The starting design is a 92-residue minibinder that lays a strand and a helix against its target, an XRE family transcriptional regulator from Acinetobacter.

Target sequence: MTIYHFTVIVRDAFDSLDNLEDQFFEAGCDDALLCSYNDTIYLEFDREATNAQTAITSALADIRKLGFNDLIVEEHGFATLAEMAERANLTRQALSLYALGKRGKGQFPRPMYGVTTPKSALYSWPEVATWLHQQGTLNDATFEVATTRI

Starting binder: GKKKRVRLTFTVDPELPEEYRNPEGDLAFFLLSKLFSREVFEALKKVDLEKMSEEERQKFFRKALKEILKRYGLNRSEDLVNYLRIDLTVRN

Computed backbone of the complex, before any changes:
């Protein structure tokens, strides 16, 4: 049993809904932090499971019990350097050394967007997670979350 | 386990100065909220936030936000913490 950390964006929920924290808790999301940013709802999970696929699919199923169906797993998409540093338990500076080719073996993945604006560059987190894992820098649970297909 | 019902709401202050009303400012607030939500989740495992007064909670939040700015190289956005409203509900 391993604890898997991941975020689910619930795009068809909104912050004005009453008792939303009780609904998620009772649906089985008692291991998640219910958050909103300007009315966009997301859940930060610490889910114990035998593998990442089971952790994520069971979390999505719990949310669907409430009638929410427009769900995004954030770790399967794009990320900034700051977000990736947090996920990898690195400083932004340490991750930047990998991105500049000053640390690690092989070539750090290229950004998917914003090449001319490095502070805002977006990367594929699955690609970067795979690369960091090959360096021995990313733990297995975080790598599994990033690379598990749903 | 001691699982709690927790709700964390981030809202950008409508009196945000004009110099922050741009895509760069939008990204900074988003990143700040996301990095902070993770810090709150970890803090709730260690600190009894529900027993703090609202004033004590806001002090704790501002301190945590400033530490995030330093850790992730966002120091030039220090004023942004004044314009991010954070509401936390914690119940058994």
């Amino acid at each position: 049993m391993t604890i898997y950390h991941f975020t689910v964006i619930v795009r068809d929920a909104f912050d004005s809904l009453d008792n939303l924290e009780d609904q998620f808790f009772e649906a089985g999301c008692d291991d998640a932090l219910l958050c909103s940013y300007n009315d966009t709802i997301y859940l930060e999970f610490d889910r114990e499971a035998t593998n990442a696929q089971t952790a994520i699919t069971s979390a999505l199923a719990d949310i669907r019990k409430l009638g929410f169906n427009d769900l995004i797993v954030e770790e399967h998409g794009f990320a900034t350097l700051a977000e990736m540093a947090e996920r990898a338990n690195l400083t932004r500076q340490a991750l930047s050394l990998y991105a500049l080719g000053k640390r690690g073996k092989g070539q750090f993945p290229r950004p998917m967007y914003g090449v001319t604006t490095p502070k805002s560059a977006l990367y594929s987190w699955p690609e970067v997670a795979t690369w960091l894992h090959q360096q021995g820098t990313l733990n297995d649970a975080t790598f599994e979350v990033a690379t598990t297909r749903i | 386990g001691k699982k709690k019902r927790v709700r964390l709401t981030f809202t950008v202050d409508p009196e945000l100065p004009e110099e922050y009303r741009n895509p760069e400012g939008d990204l900074a607030f988003f990143l700040l909220s996301k990095l902070f939500s993770r810090e709150v989740f970890e803090a709730l495992k260690k600190v009894d936030l529900e027993k703090m007064s609202e004033e004590e909670r806001q002090k704790f939040f501002r301190k945590a936000l400033k530490e995030i700015l330093k850790r992730y190289g966002l120091n030039r956005s220090e004023d942004l913490v004044n314009y991010l409203r954070i509401d936390l509900t914690v119940r058994n």

The binder's first strand pairs with the target through backbone hydrogen bonds to target Leu34, Ser36 and Asn38. Its first helix covers target Tyr37 and Tyr42, and its basic side chains meet acidic patches on either side. Every structure and effect here comes from a prediction model, with no binding measured. Each variant alters the parent, the best binder so far.

## Variant 1

What follows from changing lysine 3 to tyrosine, arginine 5 to lysine and leucine 8 to valine? Lys3 forms a salt bridge with target Asp30, Arg5 bridges to target Asp22 and Glu26, and Leu8 touches target Cys35.

Prediction: The changes are expected to reduce affinity. Lys5 keeps both salt bridges, Tyr3 trades its bridge for a backbone hydrogen bond, and Val8 touches target Leu33 instead of Cys35. Either lost contact could contribute.

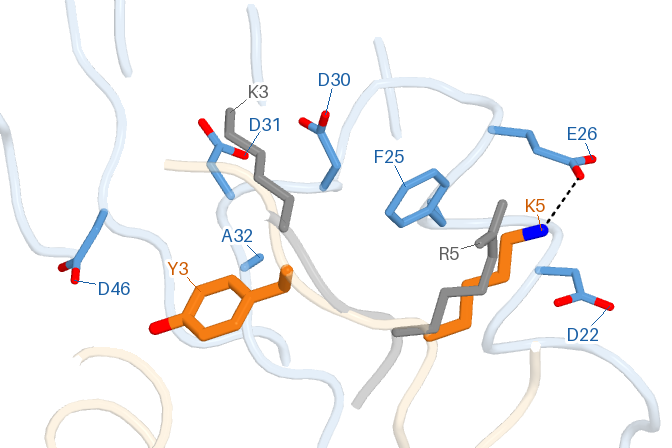
Arginine 5 to lysine and lysine 3 to tyrosine, with old side chains gray, new ones orange, and target residues including Asp22, Phe25 and Asp30 blue. These views use one predicted model apiece and draw its polar contacts as dashes; the text counts only contacts that most of the models share.

## Variant 2

What about leucine 8 to serine, phenylalanine 10 to leucine and phenylalanine 41 to lysine? Leu8 and Phe10 make the strand pairing, while Phe41 rests against target Ala32, Leu33 and Glu44 through Asp46.

Prediction: Predicted affinity decreases sharply. The binder sits differently, losing its backbone bonds to target Ser36 and Asn38, and Lys41 pairs with target Asp46. Smaller strand side chains may no longer hold the original alignment.

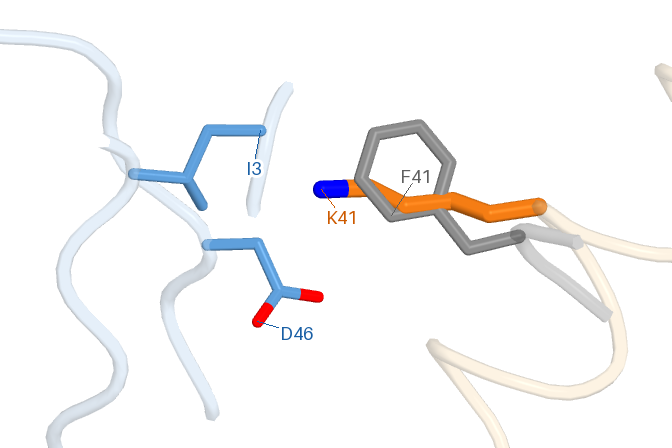
Phenylalanine 41 to lysine near target Ile3 and Asp46, with the old binder laid onto the new pose.

## Variant 3

Binder Ser33 lies against target Tyr37. What does serine 33 to isoleucine do?

Prediction: The change is computed to be unfavorable. Ile33 still touches the ring, while binder Arg7 shifts away from target Asp15. The branched side chain may be bulky enough to nudge the interface.

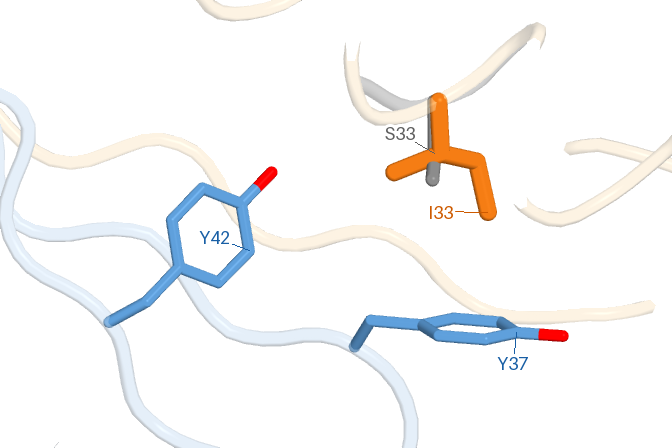
Serine 33 to isoleucine beside target Tyr37 and Tyr42.

## Variant 4

Binder Phe10 touches target Tyr37 and makes backbone bonds to target Ser36 and Asn38. How does phenylalanine 10 to tryptophan fare?

Prediction: This variant is much less likely to bind, by the model. Trp10 keeps the other contacts but loses the bond to Asn38, suggesting that the larger ring disturbs the end of the strand pairing.

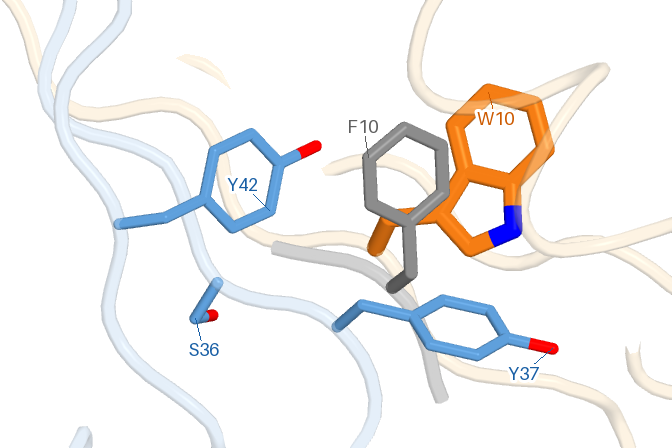
Phenylalanine 10 to tryptophan with target Ser36, Tyr37 and Tyr42.

## Variant 5

What happens with lysine 3 to isoleucine, phenylalanine 29 to leucine and phenylalanine 41 to isoleucine? The old residues touch target Asp30, Tyr37 and the patch around Leu33, respectively.

Prediction: Predicted affinity is about the same, and the parent stays. Leu29 still touches target Tyr37, and Ile3 and Ile41 both reach target Leu33. Binder Lys2 takes over the salt bridge to target Asp30, which may compensate for Lys3.

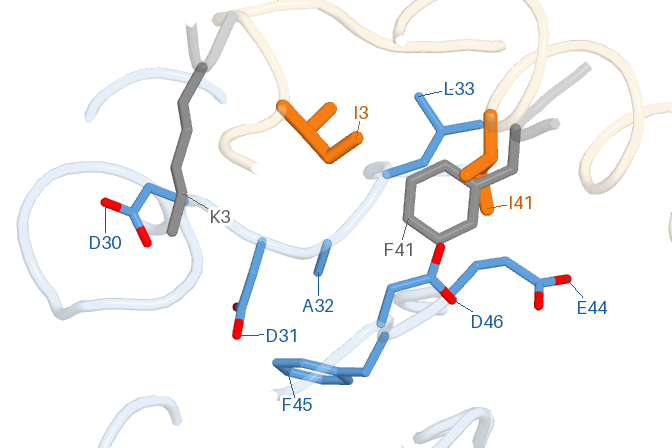
Phenylalanine 41 to isoleucine and lysine 3 to isoleucine near target Asp30, Leu33 and Glu44.

## Variant 6

What comes of leucine 27 to lysine, leucine 35 to asparagine and arginine 38 to asparagine? The leucines touch target Ser120 and Glu86, respectively, and Arg38 engages target His5 and Asp46.

Prediction: The set is computed to be strongly unfavorable. Lys27 gains a salt bridge to target Glu83 and Asn35 stays against target Glu86, but Asn38 only grazes target Glu44. Losing arginine's reach and charge is one plausible cause.

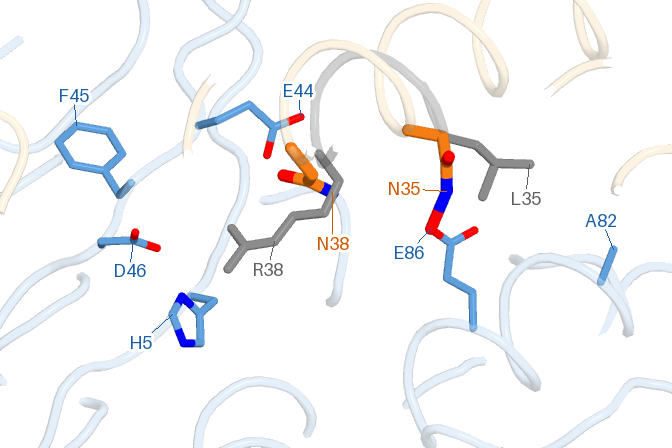
Arginine 38 to asparagine and leucine 35 to asparagine near target His5, Asp46 and Glu86.

## Variant 7

Arg71, in the binder's second helix, just brushes target Arg92. What is the effect of arginine 71 to aspartate?

Prediction: Predicted affinity decreases. Asp71 makes no lasting target contact, and neighboring binder Tyr72 loses touch with target Ala85. The effect may be indirect, through the seating of this helix.

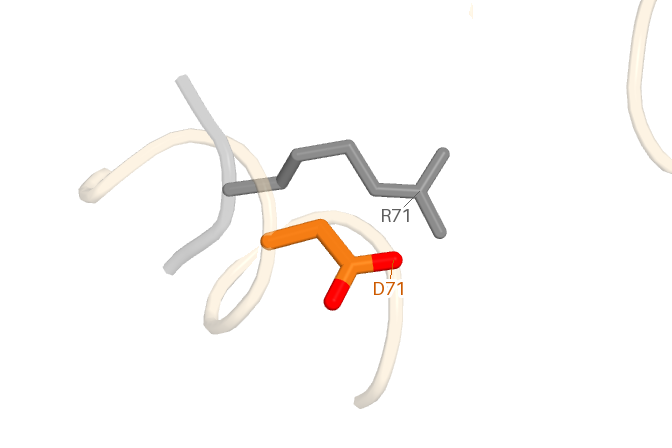
Arginine 71 to aspartate, with no target residue close enough to draw.

## Variant 8

Binder Arg7 forms salt bridges with target Asp15 and Glu21 and hydrogen bonds to the target backbone at Asp15 and Leu17. How does arginine 7 to valine fare?

Prediction: The change is expected to reduce affinity greatly. Val7 touches target Leu17, Glu21 and Leu34 but makes none of those polar bonds. This acidic site apparently needs a long, positively charged hydrogen bond donor.

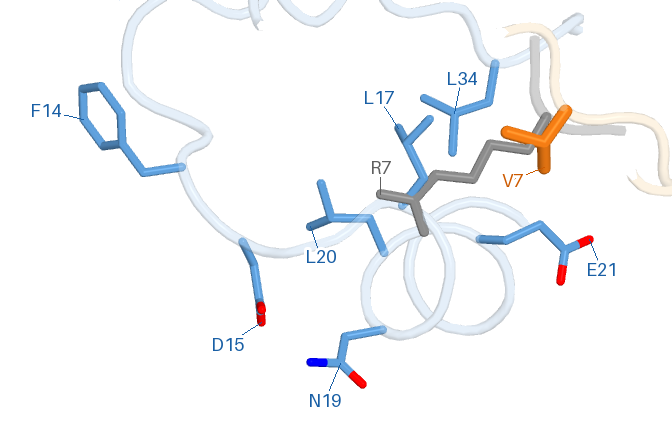
Arginine 7 to valine among target Asp15, Leu17, Glu21 and Leu34.

## Variant 9

Arg91, on the binder's second strand, pairs with target Glu21 and Asp22. What does arginine 91 to asparagine do?

Prediction: The change is computed to be roughly neutral and is not kept. Asn91 scarcely reaches target Glu21. The lost salt bridges may be dispensable because binder Arg5 and Arg7 already engage the same acids.

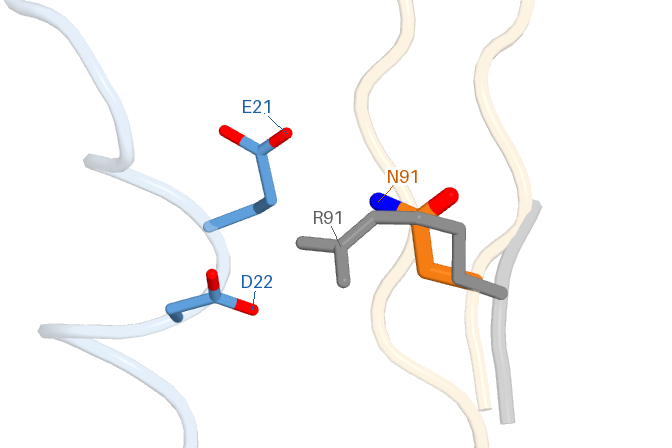
Arginine 91 to asparagine beside target Glu21 and Asp22.

## Variant 10

Binder Phe41 covers target Ala32, Leu33 and Glu44 through Asp46. What about phenylalanine 41 to arginine?

Prediction: The variant is less likely to bind, by the model. Arg41 touches only target Asp46, gaining a salt bridge there as binder Arg38 loses one. That exchange probably cannot repay the lost packing.

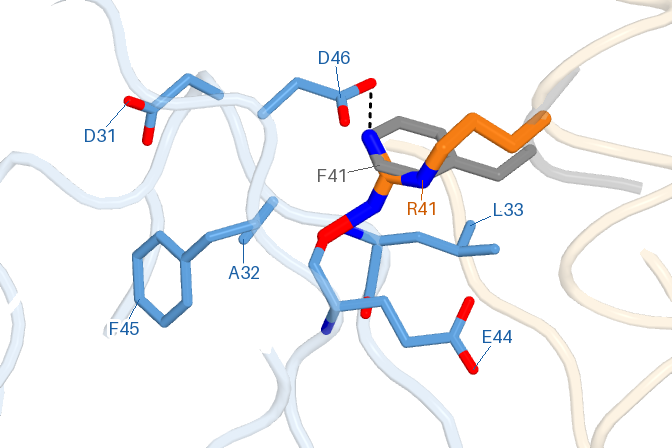
Phenylalanine 41 to arginine near target Ala32, Leu33 and Asp46.

## Variant 11

What follows from threonine 9 to histidine, serine 37 to lysine and arginine 91 to phenylalanine? Thr9 hydrogen bonds to target Asp15, Ser37 does so to target Tyr42 and Glu44, and Arg91 pairs with target Glu21 and Asp22.

Prediction: Predicted affinity decreases steeply. The model cannot place the binder reliably, so the new contacts are unknown. Lysine may crowd the space serine occupied, though no change is isolated.

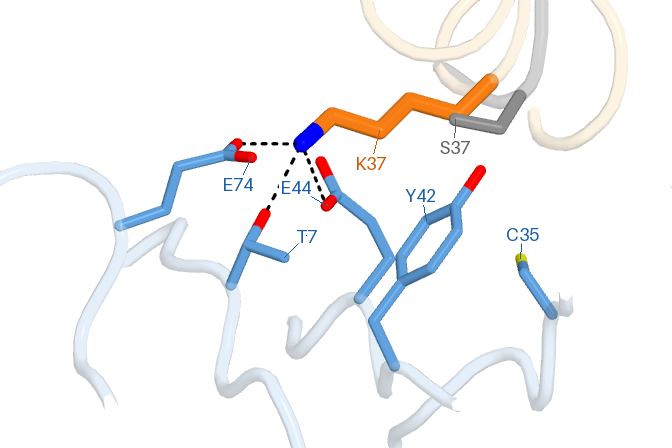
Serine 37 to lysine with target Cys35, Tyr42 and Glu44.

## Variant 12

Binder Lys34 lies on target Tyr42 and forms salt bridges with target Glu44 and Glu74. What does lysine 34 to glutamate do?

Prediction: The change is expected to enhance affinity, and this variant becomes the parent. Glu34 stays on target Tyr42, binder Phe30 and Ser33 gain contacts there, and binder Asp26 hydrogen bonds to target Tyr37. Better seating on the tyrosines may outweigh repulsion from nearby target Glu74 and Glu83, but the contacts do not explain why glutamate brings it about.

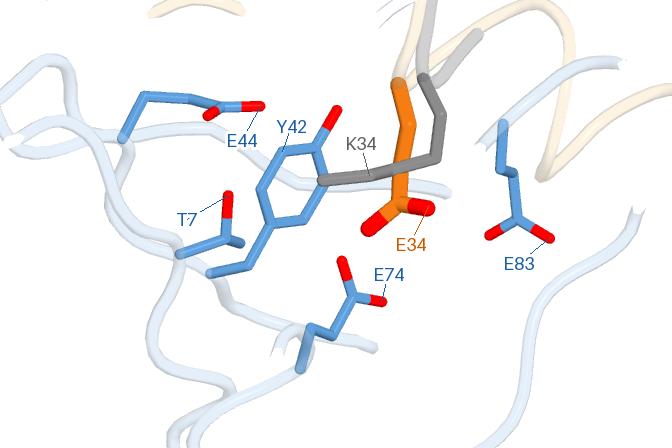
Lysine 34 to glutamate near target Tyr42, Glu44, Glu74 and Glu83.

## Variant 13

What happens with leucine 8 to glutamate, phenylalanine 10 to histidine and leucine 35 to tryptophan? Leu8 touches target Leu33 and Cys35, Phe10 meets target Tyr37, and Leu35 meets target Glu86.

Prediction: The combination is computed to be highly unfavorable. No dependable placement emerges. Polar side chains on the strand's hydrophobic face are a plausible cause, although the bulky tryptophan may contribute.

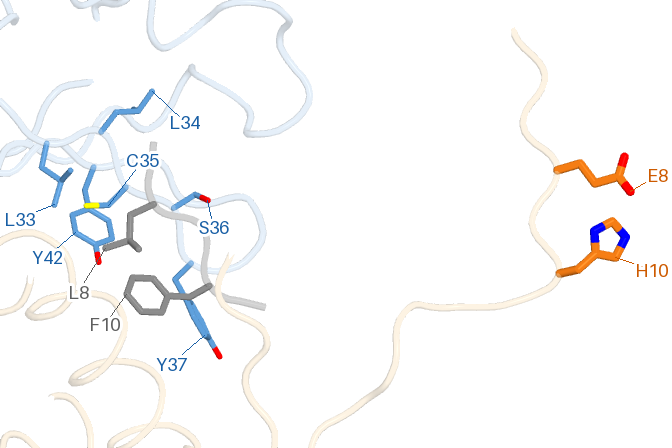
Leucine 8 to glutamate and phenylalanine 10 to histidine, laid onto the parent's pose near target Leu33, Cys35 and Tyr37.

## Variant 14

What comes of valine 6 to isoleucine, glutamate 34 to glutamine and arginine 38 to glutamate? Val6 touches target Leu33, Glu34 touches target Tyr42, and Arg38 pairs with target Glu44 and Asp46.

Prediction: Binding is far less likely, by the model, and the binder's position is uncertain. Reversing the charge of Arg38 probably turns attraction into repulsion, though the other changes cannot be excluded.

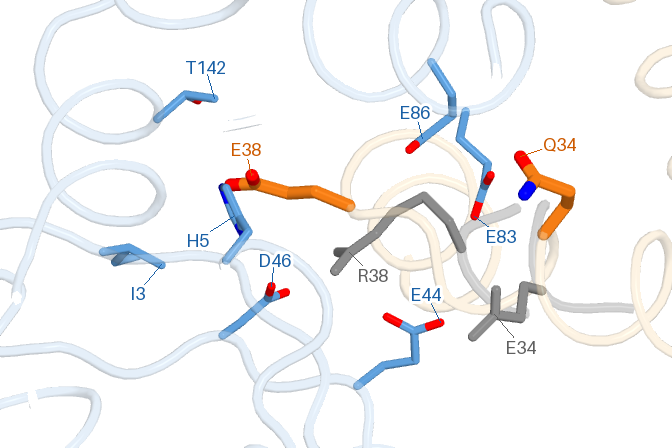
Glutamate 34 to glutamine and arginine 38 to glutamate, laid onto the parent's pose near target Glu44, Asp46 and Glu86.

## Variant 15

What about leucine 35 to methionine, phenylalanine 41 to lysine and leucine 49 to phenylalanine? Leu35 touches target Glu86, Phe41 covers the patch between target Leu33 and Asp46, and Leu49, in a loop, has no lasting target contact.

Prediction: Predicted affinity increases, and all three changes enter the parent. Met35 adds contact with target Ala82, while Phe49 stays off the interface. Lys41 pairs with target Asp46 and hydrogen bonds to the backbone of target Phe45. Unlike arginine earlier, it retains packing against target Leu33 and Glu44, which may help, but no single change can take the credit.

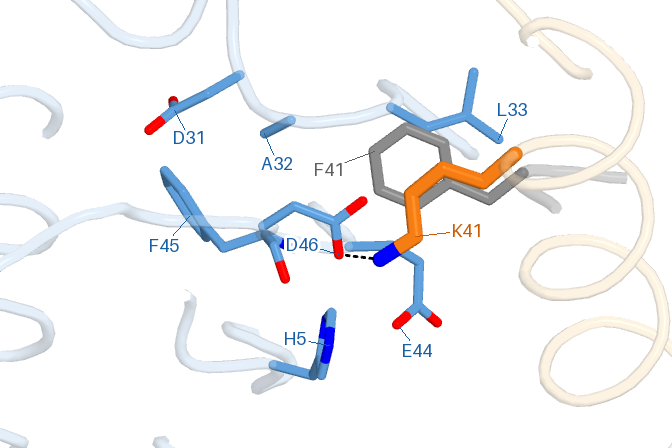
Phenylalanine 41 to lysine among target Leu33, Glu44, Phe45 and Asp46.

## Variant 16

What follows from glutamate 34 to lysine, glutamate 54 to aspartate and arginine 71 to lysine? Glu34 sits on target Tyr42, Glu54 has no lasting target contact, and Arg71 shares a backbone hydrogen bond with target Arg92.

Prediction: Affinity is expected to stay about level, and the parent is retained. Lys34 pairs with target Glu74 and Glu83, Lys71 adds contacts with target Asn89 and Thr91, and Asp54 remains uninvolved. Glutamate's earlier advantage may depend on context or be offset here by the other changes.

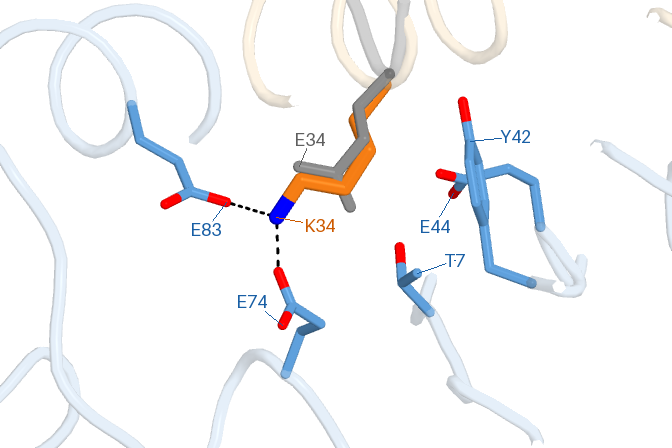
Glutamate 34 to lysine near target Tyr42, Glu74 and Glu83.

## What the predictions favor

The best design is variant 15, computed to be far more favorable than the start, with a confidently modelled interface. It carries lysine 34 to glutamate, leucine 35 to methionine, phenylalanine 41 to lysine and leucine 49 to phenylalanine.

Final binder: GKKKRVRLTFTVDPELPEEYRNPEGDLAFFLLSEMFSREVKEALKKVDFEKMSEEERQKFFRKALKEILKRYGLNRSEDLVNYLRIDLTVRN

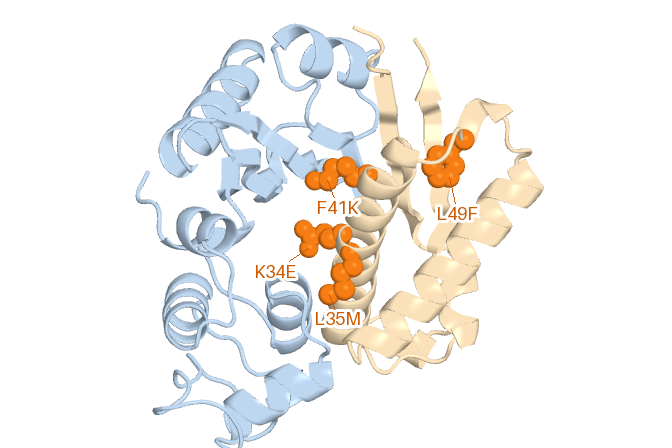
The final complex, with the target pale blue, the binder pale orange and side chains that differ from the start as orange spheres.

On the binder's pairing strand, the predictions most clearly favor Arg7, reaching target Asp15 and Glu21, and Phe10, against target Tyr37. Combined changes also point to keeping hydrophobic Leu8.

On the binder's first helix, they favor close contact with target Tyr37 and Tyr42, with a small side chain at position 33 and perhaps 37. Arg38 appears to suit the acidic patch around target Glu44. Binder position 41 can hold phenylalanine, isoleucine or lysine in designs where it still reaches target Leu33 and Glu44.

The predictions argue against tryptophan at binder position 10, arginine at 41, aspartate at 71 and, less certainly, polar replacements at 8 and 10. Salt bridges alone are a poor guide: those of binder Arg91 appear dispensable, and binder position 34 accepts either charge despite its acidic surroundings.